Single changes to a minibinder against a DUF6869 domain-containing protein

The target is a DUF6869 domain-containing protein from Verrucomicrobiae.

Target sequence: MDLPQPTVEELAASWLSGEDYTMSDGVFDAPEMAWQAILKIMQHALTDKQLALLAAGPLETLLAHHGVEFIDRIEAEAKRSPSFAHLLGGVWRREMDPALWQRVQTARGGKSW

Starting minibinder: MRRLTIRETIRVLALRLEDIGPNRPAERLLERAKDAYNDRADDAEIEYYLAELEAMLDRAEAQ

Computed backbone of the complex, before any changes:
Amino acid sequence: MDLPQPTVEELAASWLSGEDYTMSDGVFDAPEMAWQAILKIMQHALTDKQLALLAAGPLETLLAHHGVEFIDRIEAEAKRSPSFAHLLGGVWRREMDPALWQRVQTARGGKSW
Amino acid sequence: MRRLTIRETIRVLALRLEDIGPNRPAERLLERAKDAYNDRADDAEIEYYLAELEAMLDRAEAQ
């Protein structure tokens, strides 16, 4: 019997399989789960397509809608993980406040791609 | 599996461009696509820039 709600591992696996590249639209109400899924996905070797879609979808949406809540963790992860800092290069500002956007840009450290 | 949106396609092509290294004509097409998207240009205009960019990347990657 299928679970009524996915675990972090199931959500990450579903995303990696290509079934739901827009996970962010389905997890707005559970941003902590989305954050953990992004981290789990980053533990895998990702293609350019997967990396781009992770940045454009779940990560950008998390920052656009919950960025104030997650920015400290975003900064910490970017310092710990060069791959994560690189992932941030694909995040567009959208409607982020200037202060939040400046912290994102500083955390990524390099140029956007 | 669904087709990629314009904003997703822009990100995919941006990473492909990063992988091949500096290429000014491709960089200009990417910037035009981003600008058109941000200015809410018609999809056909944005797709024109992205098709030209993809063709350039295809050629560069085949060499």
């Amino acid at each position: 019997m299928d679970l009524p709600q996915p675990t972090v591992e199931e959500l990450a696996a579903s995303w990696l399989s290509g079934e739901d590249y827009t996970m962010s639209d389905g997890v707005f109400d559970a941003p902590e789960m989305a954050w953990q899924a992004i981290l789990k996905i980053m533990q895998h070797a990702l293609t350019d397509k997967q990396l781009a879609l992770l940045a454009a979808g779940p990560l950008e949406t998390l920052l656009a809608h919950h960025g104030v809540e997650f920015i400290d963790r975003i900064e910490a992860e970017a310092k710990r993980s060069p791959s994560f800092a690189h992932l941030l290069g694909g995040v567009w500002r959208r409607e982020m406040d200037p202060a939040l956007w400046q912290r994102v840009q500083t955390a990524r450290g390099g140029k956007s791609w | 599996m669904r087709r990629l949106t314009i904003r997703e396609t822009i990100r995919v092509l941006a990473l492909r461009l990063e992988d091949i290294g500096p290429n000014r004509p491709a960089e200009r097409l990417l910037e035009r696509a981003k600008d058109a998207y941000n200015d809410r240009a018609d999809d056909a205009e944005i797709e024109y820039y992205l098709a030209e960019l993809e063709a350039m990347l295809d050629r560069a990657e085949a060499q």

All structures and outcomes here are computed predictions, and none has been confirmed by experiment.

The first trial made the change L15->A in the binder's first helix, and it ranked far lower than the starting design, which remained the reference. Leucine had packed against the target's D48, L51, A52 and W113. With alanine, no reliable bound arrangement emerged, suggesting that a methyl group left too much of this largely hydrophobic site empty.

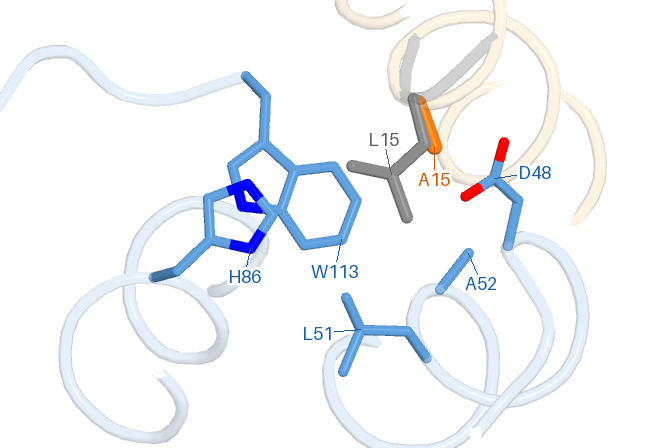
L15->A laid onto the earlier pose, with the old side chain gray, the new one orange, and target D48, L51, A52, H86 and W113 blue. These views use one predicted model apiece and draw its polar contacts as dashes; a bond that most other predictions lack is treated as absent in the text.

D19->N, a turn further along, left the ranking essentially unchanged. The aspartate had sat near the like charge of target D48, whereas the neutral amide hydrogen-bonded to it, and binder E18 picked up contact with target W113. The chemistry looked more favorable, but the change was not kept.

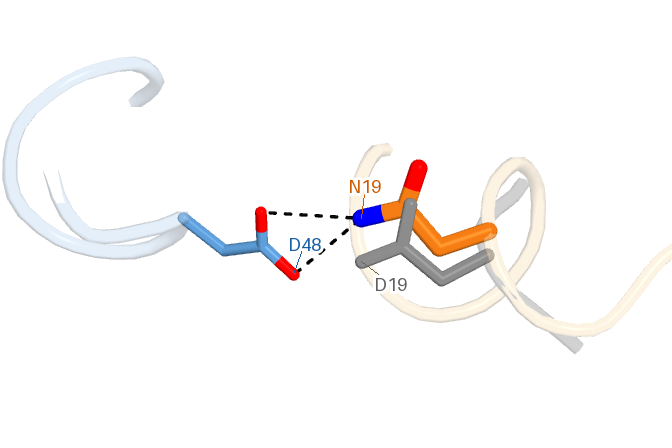
D19->N beside target D48.

L15->K was predicted to impair binding. Lysine formed a salt bridge with target D48 and touched L51, H86 and W113, but lost A52, while binder K34 lost its hydrogen bond to the W113 backbone. The ion pair apparently did not make up for putting a charge in leucine's place.

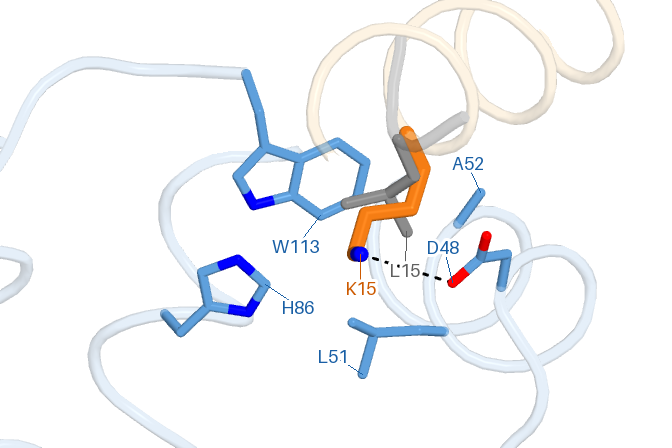
L15->K with target D48, L51, A52, H86 and W113.

Next came R11->A in the first helix, which was expected to enhance affinity. Arginine had packed on target A52, A56 and W92, paired with E60 and hydrogen-bonded to the G90 backbone. Alanine kept only A52. However, binder R7, already paired with E60, took over the G90 bond and packed on A56, and binder E18 reached target W113. The two arginines may have been competing for one site. This variant became the reference.

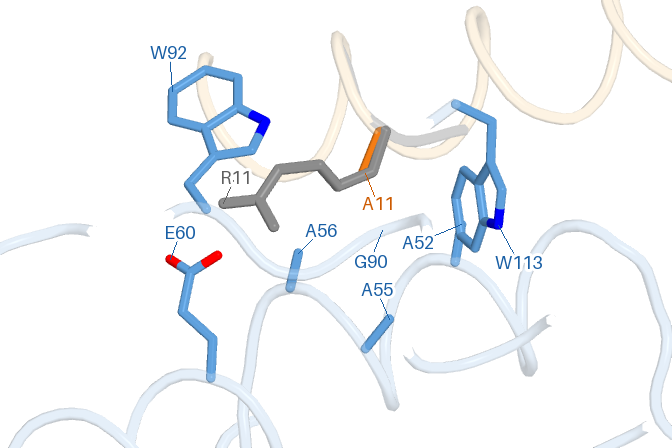
R11->A with target A52, A56, E60, G90 and W92 among the residues drawn.

With L15->N, the design ranked lower than the new reference. Asparagine hydrogen-bonded to the target's D48 backbone and to H86 and still touched W113, but gave up L51 and A52. Binder E18 also lost its own bond to H86. Polar contacts seemed a poor trade for nonpolar packing here.

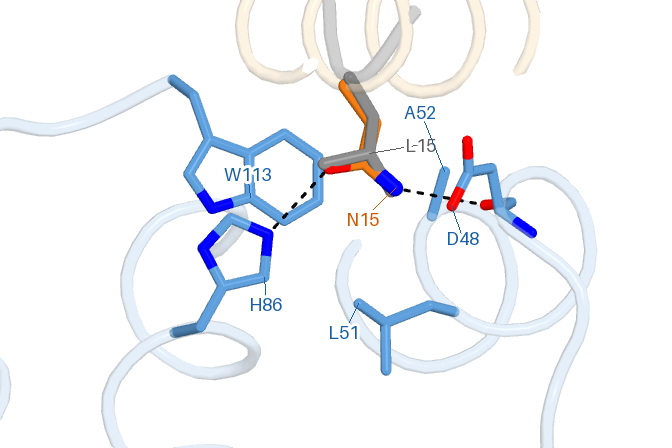
L15->N near target D48, L51, A52, H86 and W113.

I46->V, in the binder's third helix, made no appreciable difference to predicted binding. Neither side chain was in consistent contact with the target, and isoleucine stayed.

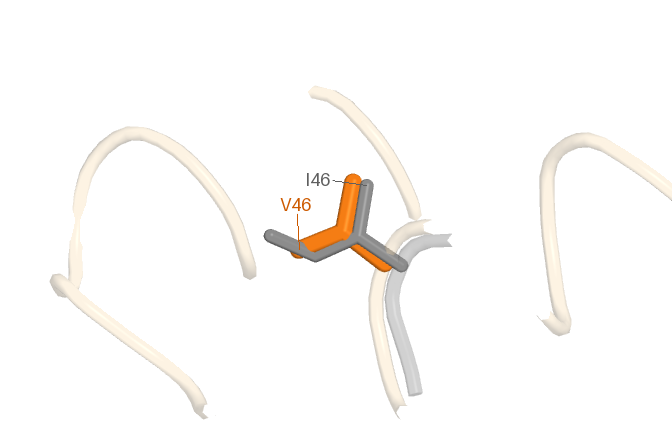
I46->V, with no target residue close enough to draw.

L15->F was expected to reduce affinity sharply. The ring packed on target L51, A52, H86 and W113 but not D48, and binder R2 and V12 gained contacts with target Y21 and L53, respectively. Hydrophobicity alone was evidently not enough, perhaps because a broad, rigid ring fitted the site less well than leucine.

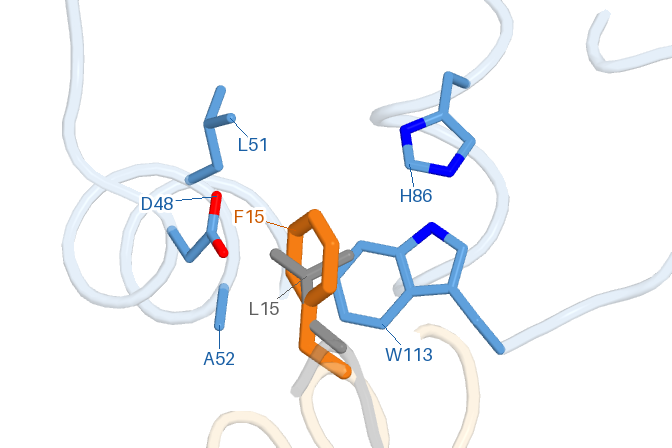
L15->F among target D48, L51, A52, H86 and W113.

The trial of E8->W, also in the first helix, ranked much lower. Glutamate had rested against target L53. Tryptophan kept that contact and extended to Y21 and T22, but binder L4 lost its packing on L53. The bulky indole may have disturbed how the start of the binder lay on the target.

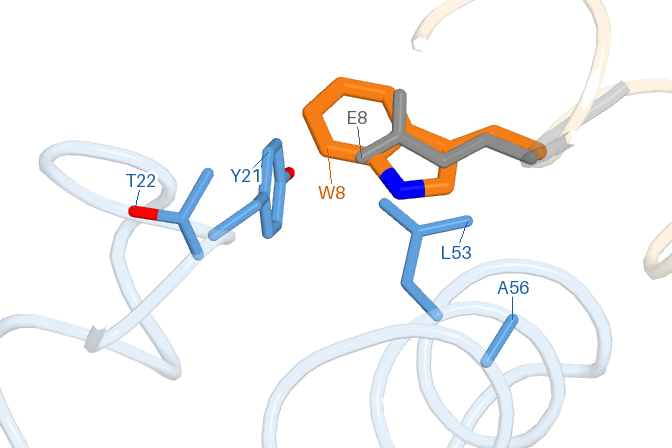
E8->W beside target Y21, T22, L53 and A56.

L15->M was predicted to impair binding. Methionine touched target D48, H86 and W113 but missed L51 and A52. Although nonpolar and similar in size to leucine, it is unbranched and more flexible, which may have made it a looser fit against that target helix.

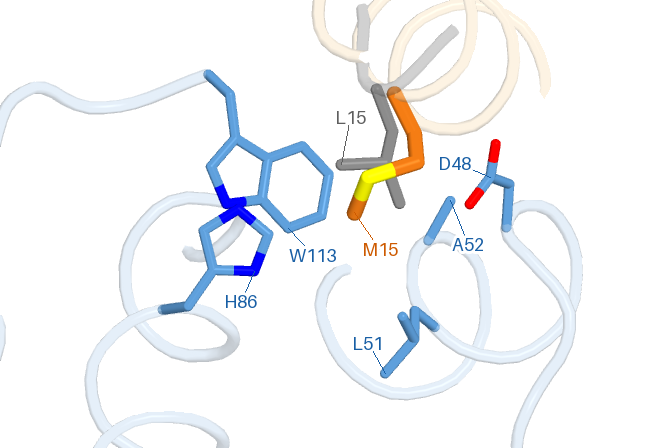
L15->M with target D48, L51, A52, H86 and W113.

A large drop in affinity was expected from A11->L. Where alanine had touched only target A52, leucine also reached W92 and W113. Its binder neighbors lost out, with I10 leaving W92 and both V12 and L15 leaving A52. That pattern suggested that the branched side chain wedged the helix away from the target.

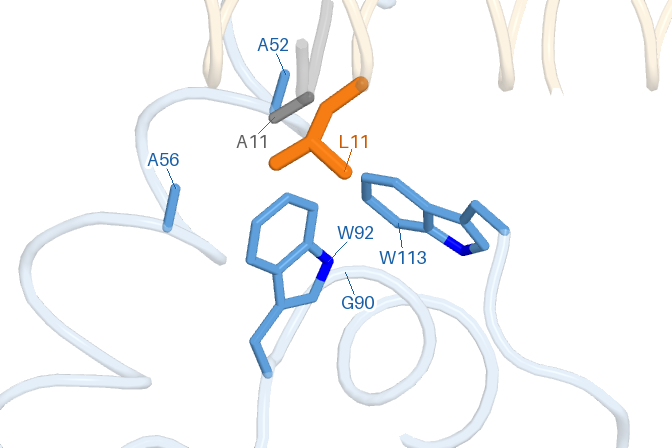
A11->L near target A52, A56, G90, W92 and W113.

L15->R ranked far below the reference. Arginine made a salt bridge with target D48 and packed on A52, H86 and W113, but L51 was lost, as was the contact between binder E18 and W113. As with lysine, pairing with D48 did not appear to compensate for a long, charged side chain in this site.

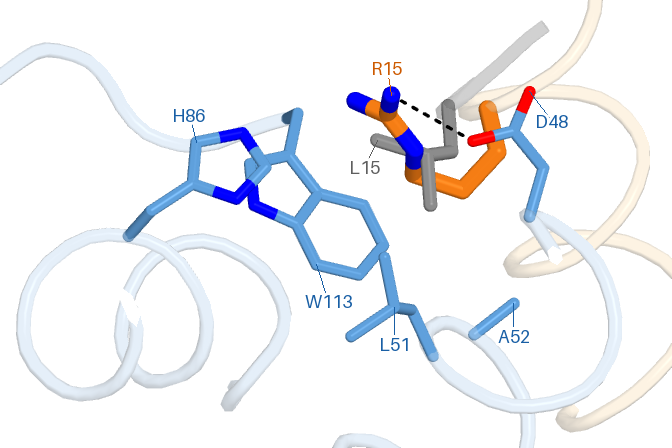
L15->R among target D48, L51, A52, H86 and W113.

In the binder's second helix, Y37->F had no clear effect on predicted affinity. Both rings packed on target W92, so the hydroxyl seemed to contribute little. Tyrosine was retained.

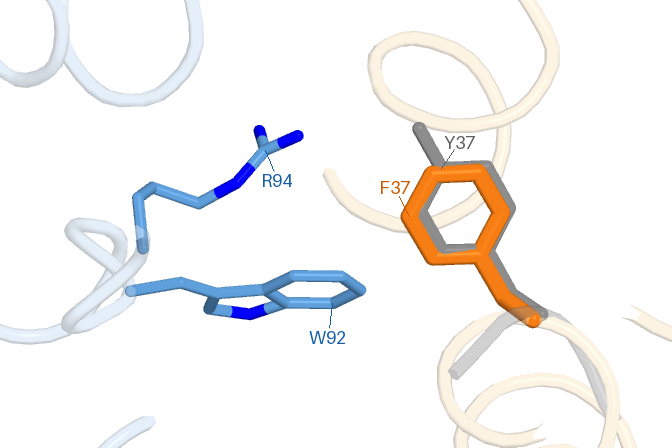
Y37->F beside target W92 and R94.

E18->V, back in the first helix, ranked about level with the reference. Glutamate had hydrogen-bonded to target H86 and touched W113, and valine kept only the W113 contact. The hydrogen bond therefore looked dispensable, though valine offered no advantage and was not adopted.

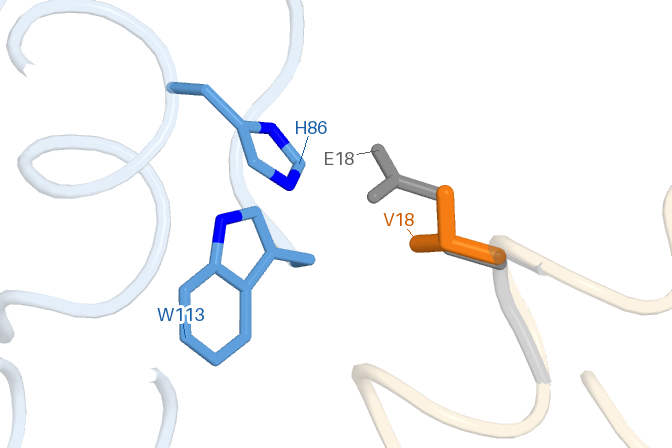
E18->V beside target H86 and W113.

R7->D, near the start of that helix, was predicted to impair binding severely. Arginine had packed on target A56 and W92, formed a salt bridge with E60 and hydrogen-bonded to the G90 backbone, despite lying close to the positive R94. The aspartate variant could not be placed on the target with confidence. A short acid could hardly replace those interactions and would probably be repelled by E60.

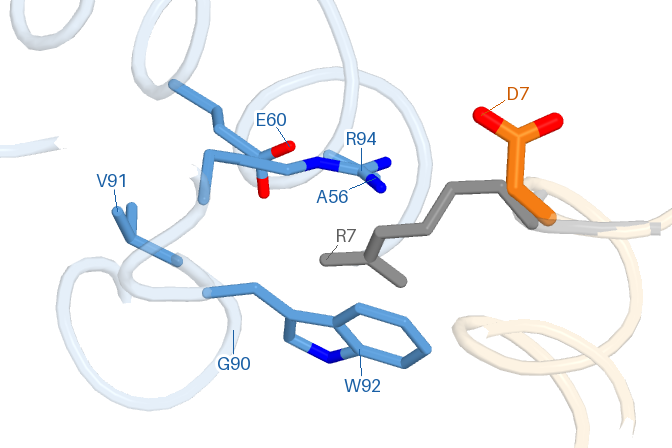
R7->D with target A56, E60, G90, V91, W92 and R94.

E18->Y was expected to enhance affinity. Tyrosine traded the hydrogen bond to target H86 for packing against H86 and K111, while keeping W113. Binder V12 lost contact with target A52, and binder K34 lost its bond to the W113 backbone. The broad aromatic face, spanning the histidine and the target's C-terminal loop, probably outweighed those losses. This variant, carrying A11 and Y18, became the reference.

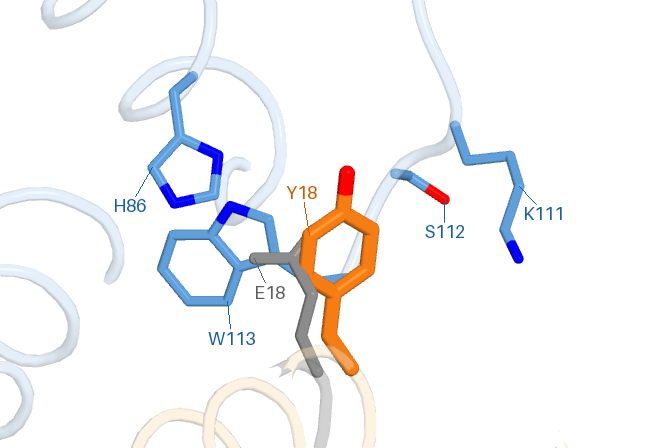
E18->Y with target H86, K111, S112 and W113.

A41->M, in a binder loop, left predicted binding about where it was. Even the longer methionine found no lasting contact with the target, so alanine remained.

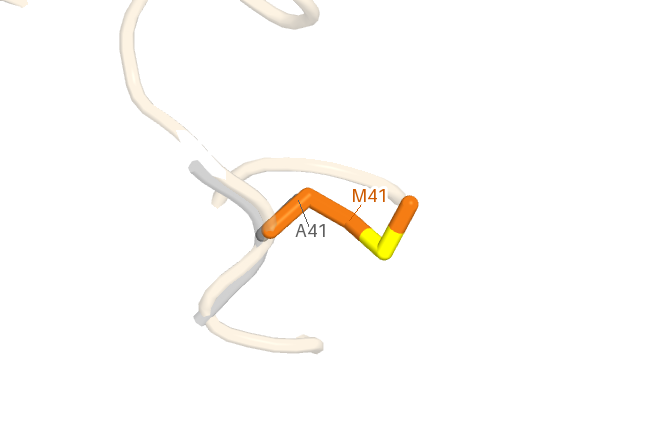
A41->M, with no target residue near enough to show.

The ranking hardly moved with L29->K in the second helix. Neither residue engaged the target consistently, so the added charge had no evident partner there, and it was not carried forward.

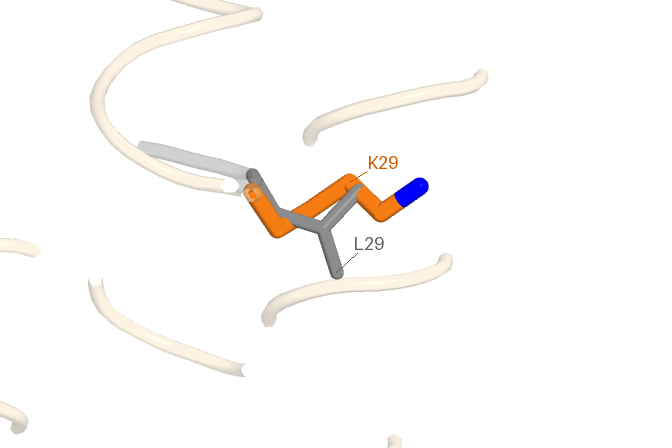
L29->K, with no target residue within drawing distance.

Y18->L ranked lower than the reference. Leucine still packed on target K111 and W113, and binder V12 regained target A52, but the contact with H86 disappeared. Together with the valine result, this suggested that tyrosine's advantage came from its ring and reach more than from general hydrophobicity.

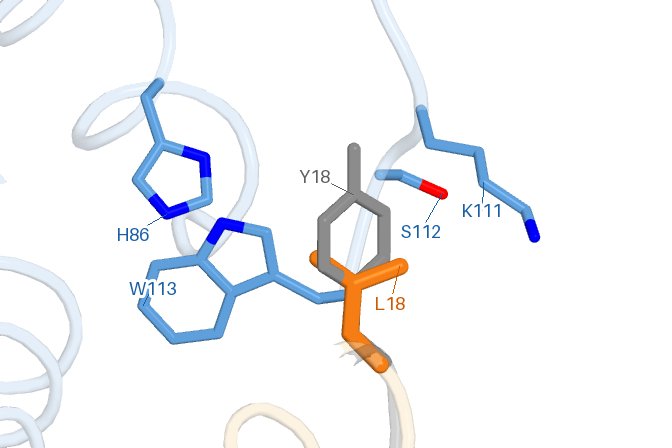
Y18->L beside target H86, K111, S112 and W113.

A11->L, now tried with Y18 in place, was predicted to impair binding greatly. Alanine had sat against target A52, and the leucine variant gave no dependable pose. There were thus no new contacts to interpret, but the result agreed with the earlier suggestion of crowding.

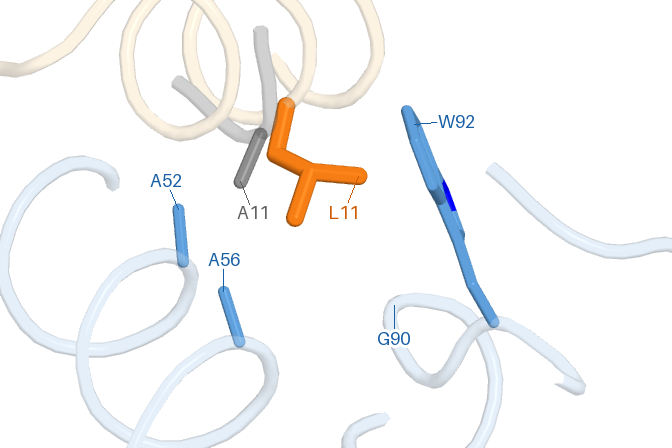
A11->L with target A52, A56, G90 and W92.

The best design overall carried R11->A and E18->Y. It ranked far higher than the start, and its interface was predicted with confidence.

Final minibinder: MRRLTIRETIAVLALRLYDIGPNRPAERLLERAKDAYNDRADDAEIEYYLAELEAMLDRAEAQ

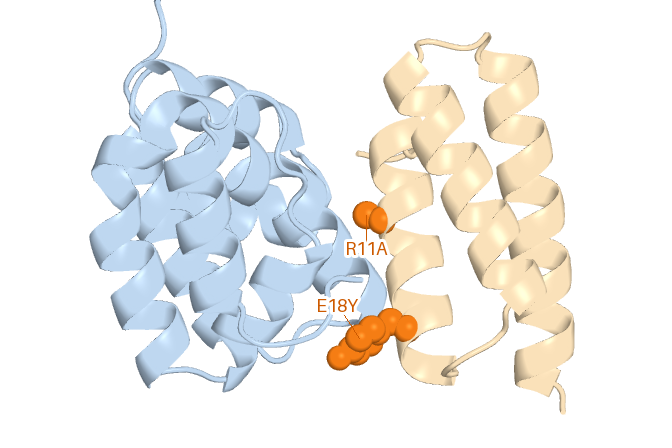
The final complex, with the target pale blue, the binder pale orange and the side chains that differ from the start as orange spheres.

On this target, the predictions favor an interface carried mainly by binder positions 7, 11, 15 and 18 along one helix. Position 7 suits an arginine that can reach the target's E60 and G90 backbone while lying against A56 and W92. Position 11 does best as alanine against target A52, apparently leaving room for that arginine and letting the helix sit close. Position 15 wants leucine against target D48, L51, A52 and W113, since the smaller, polar, charged, unbranched and aromatic replacements all ranked lower. Position 18 favors tyrosine across target H86, K111 and W113. In support, binder L4 lies on target K49 and L53, and binder I10, K34 and Y37 surround target W92, with phenylalanine serving equally well at 37.

The predictions argue against an acid at binder position 7, tryptophan at 8, leucine at 11, and giving up leucine's fit at 15 for a salt bridge or hydrogen bonds. Removing the like charge at 19 brought no clear gain, nor did the changes away from the interface at 29, 41 and 46. A side chain that adds contacts of its own is not favored if it costs its neighbors their packing.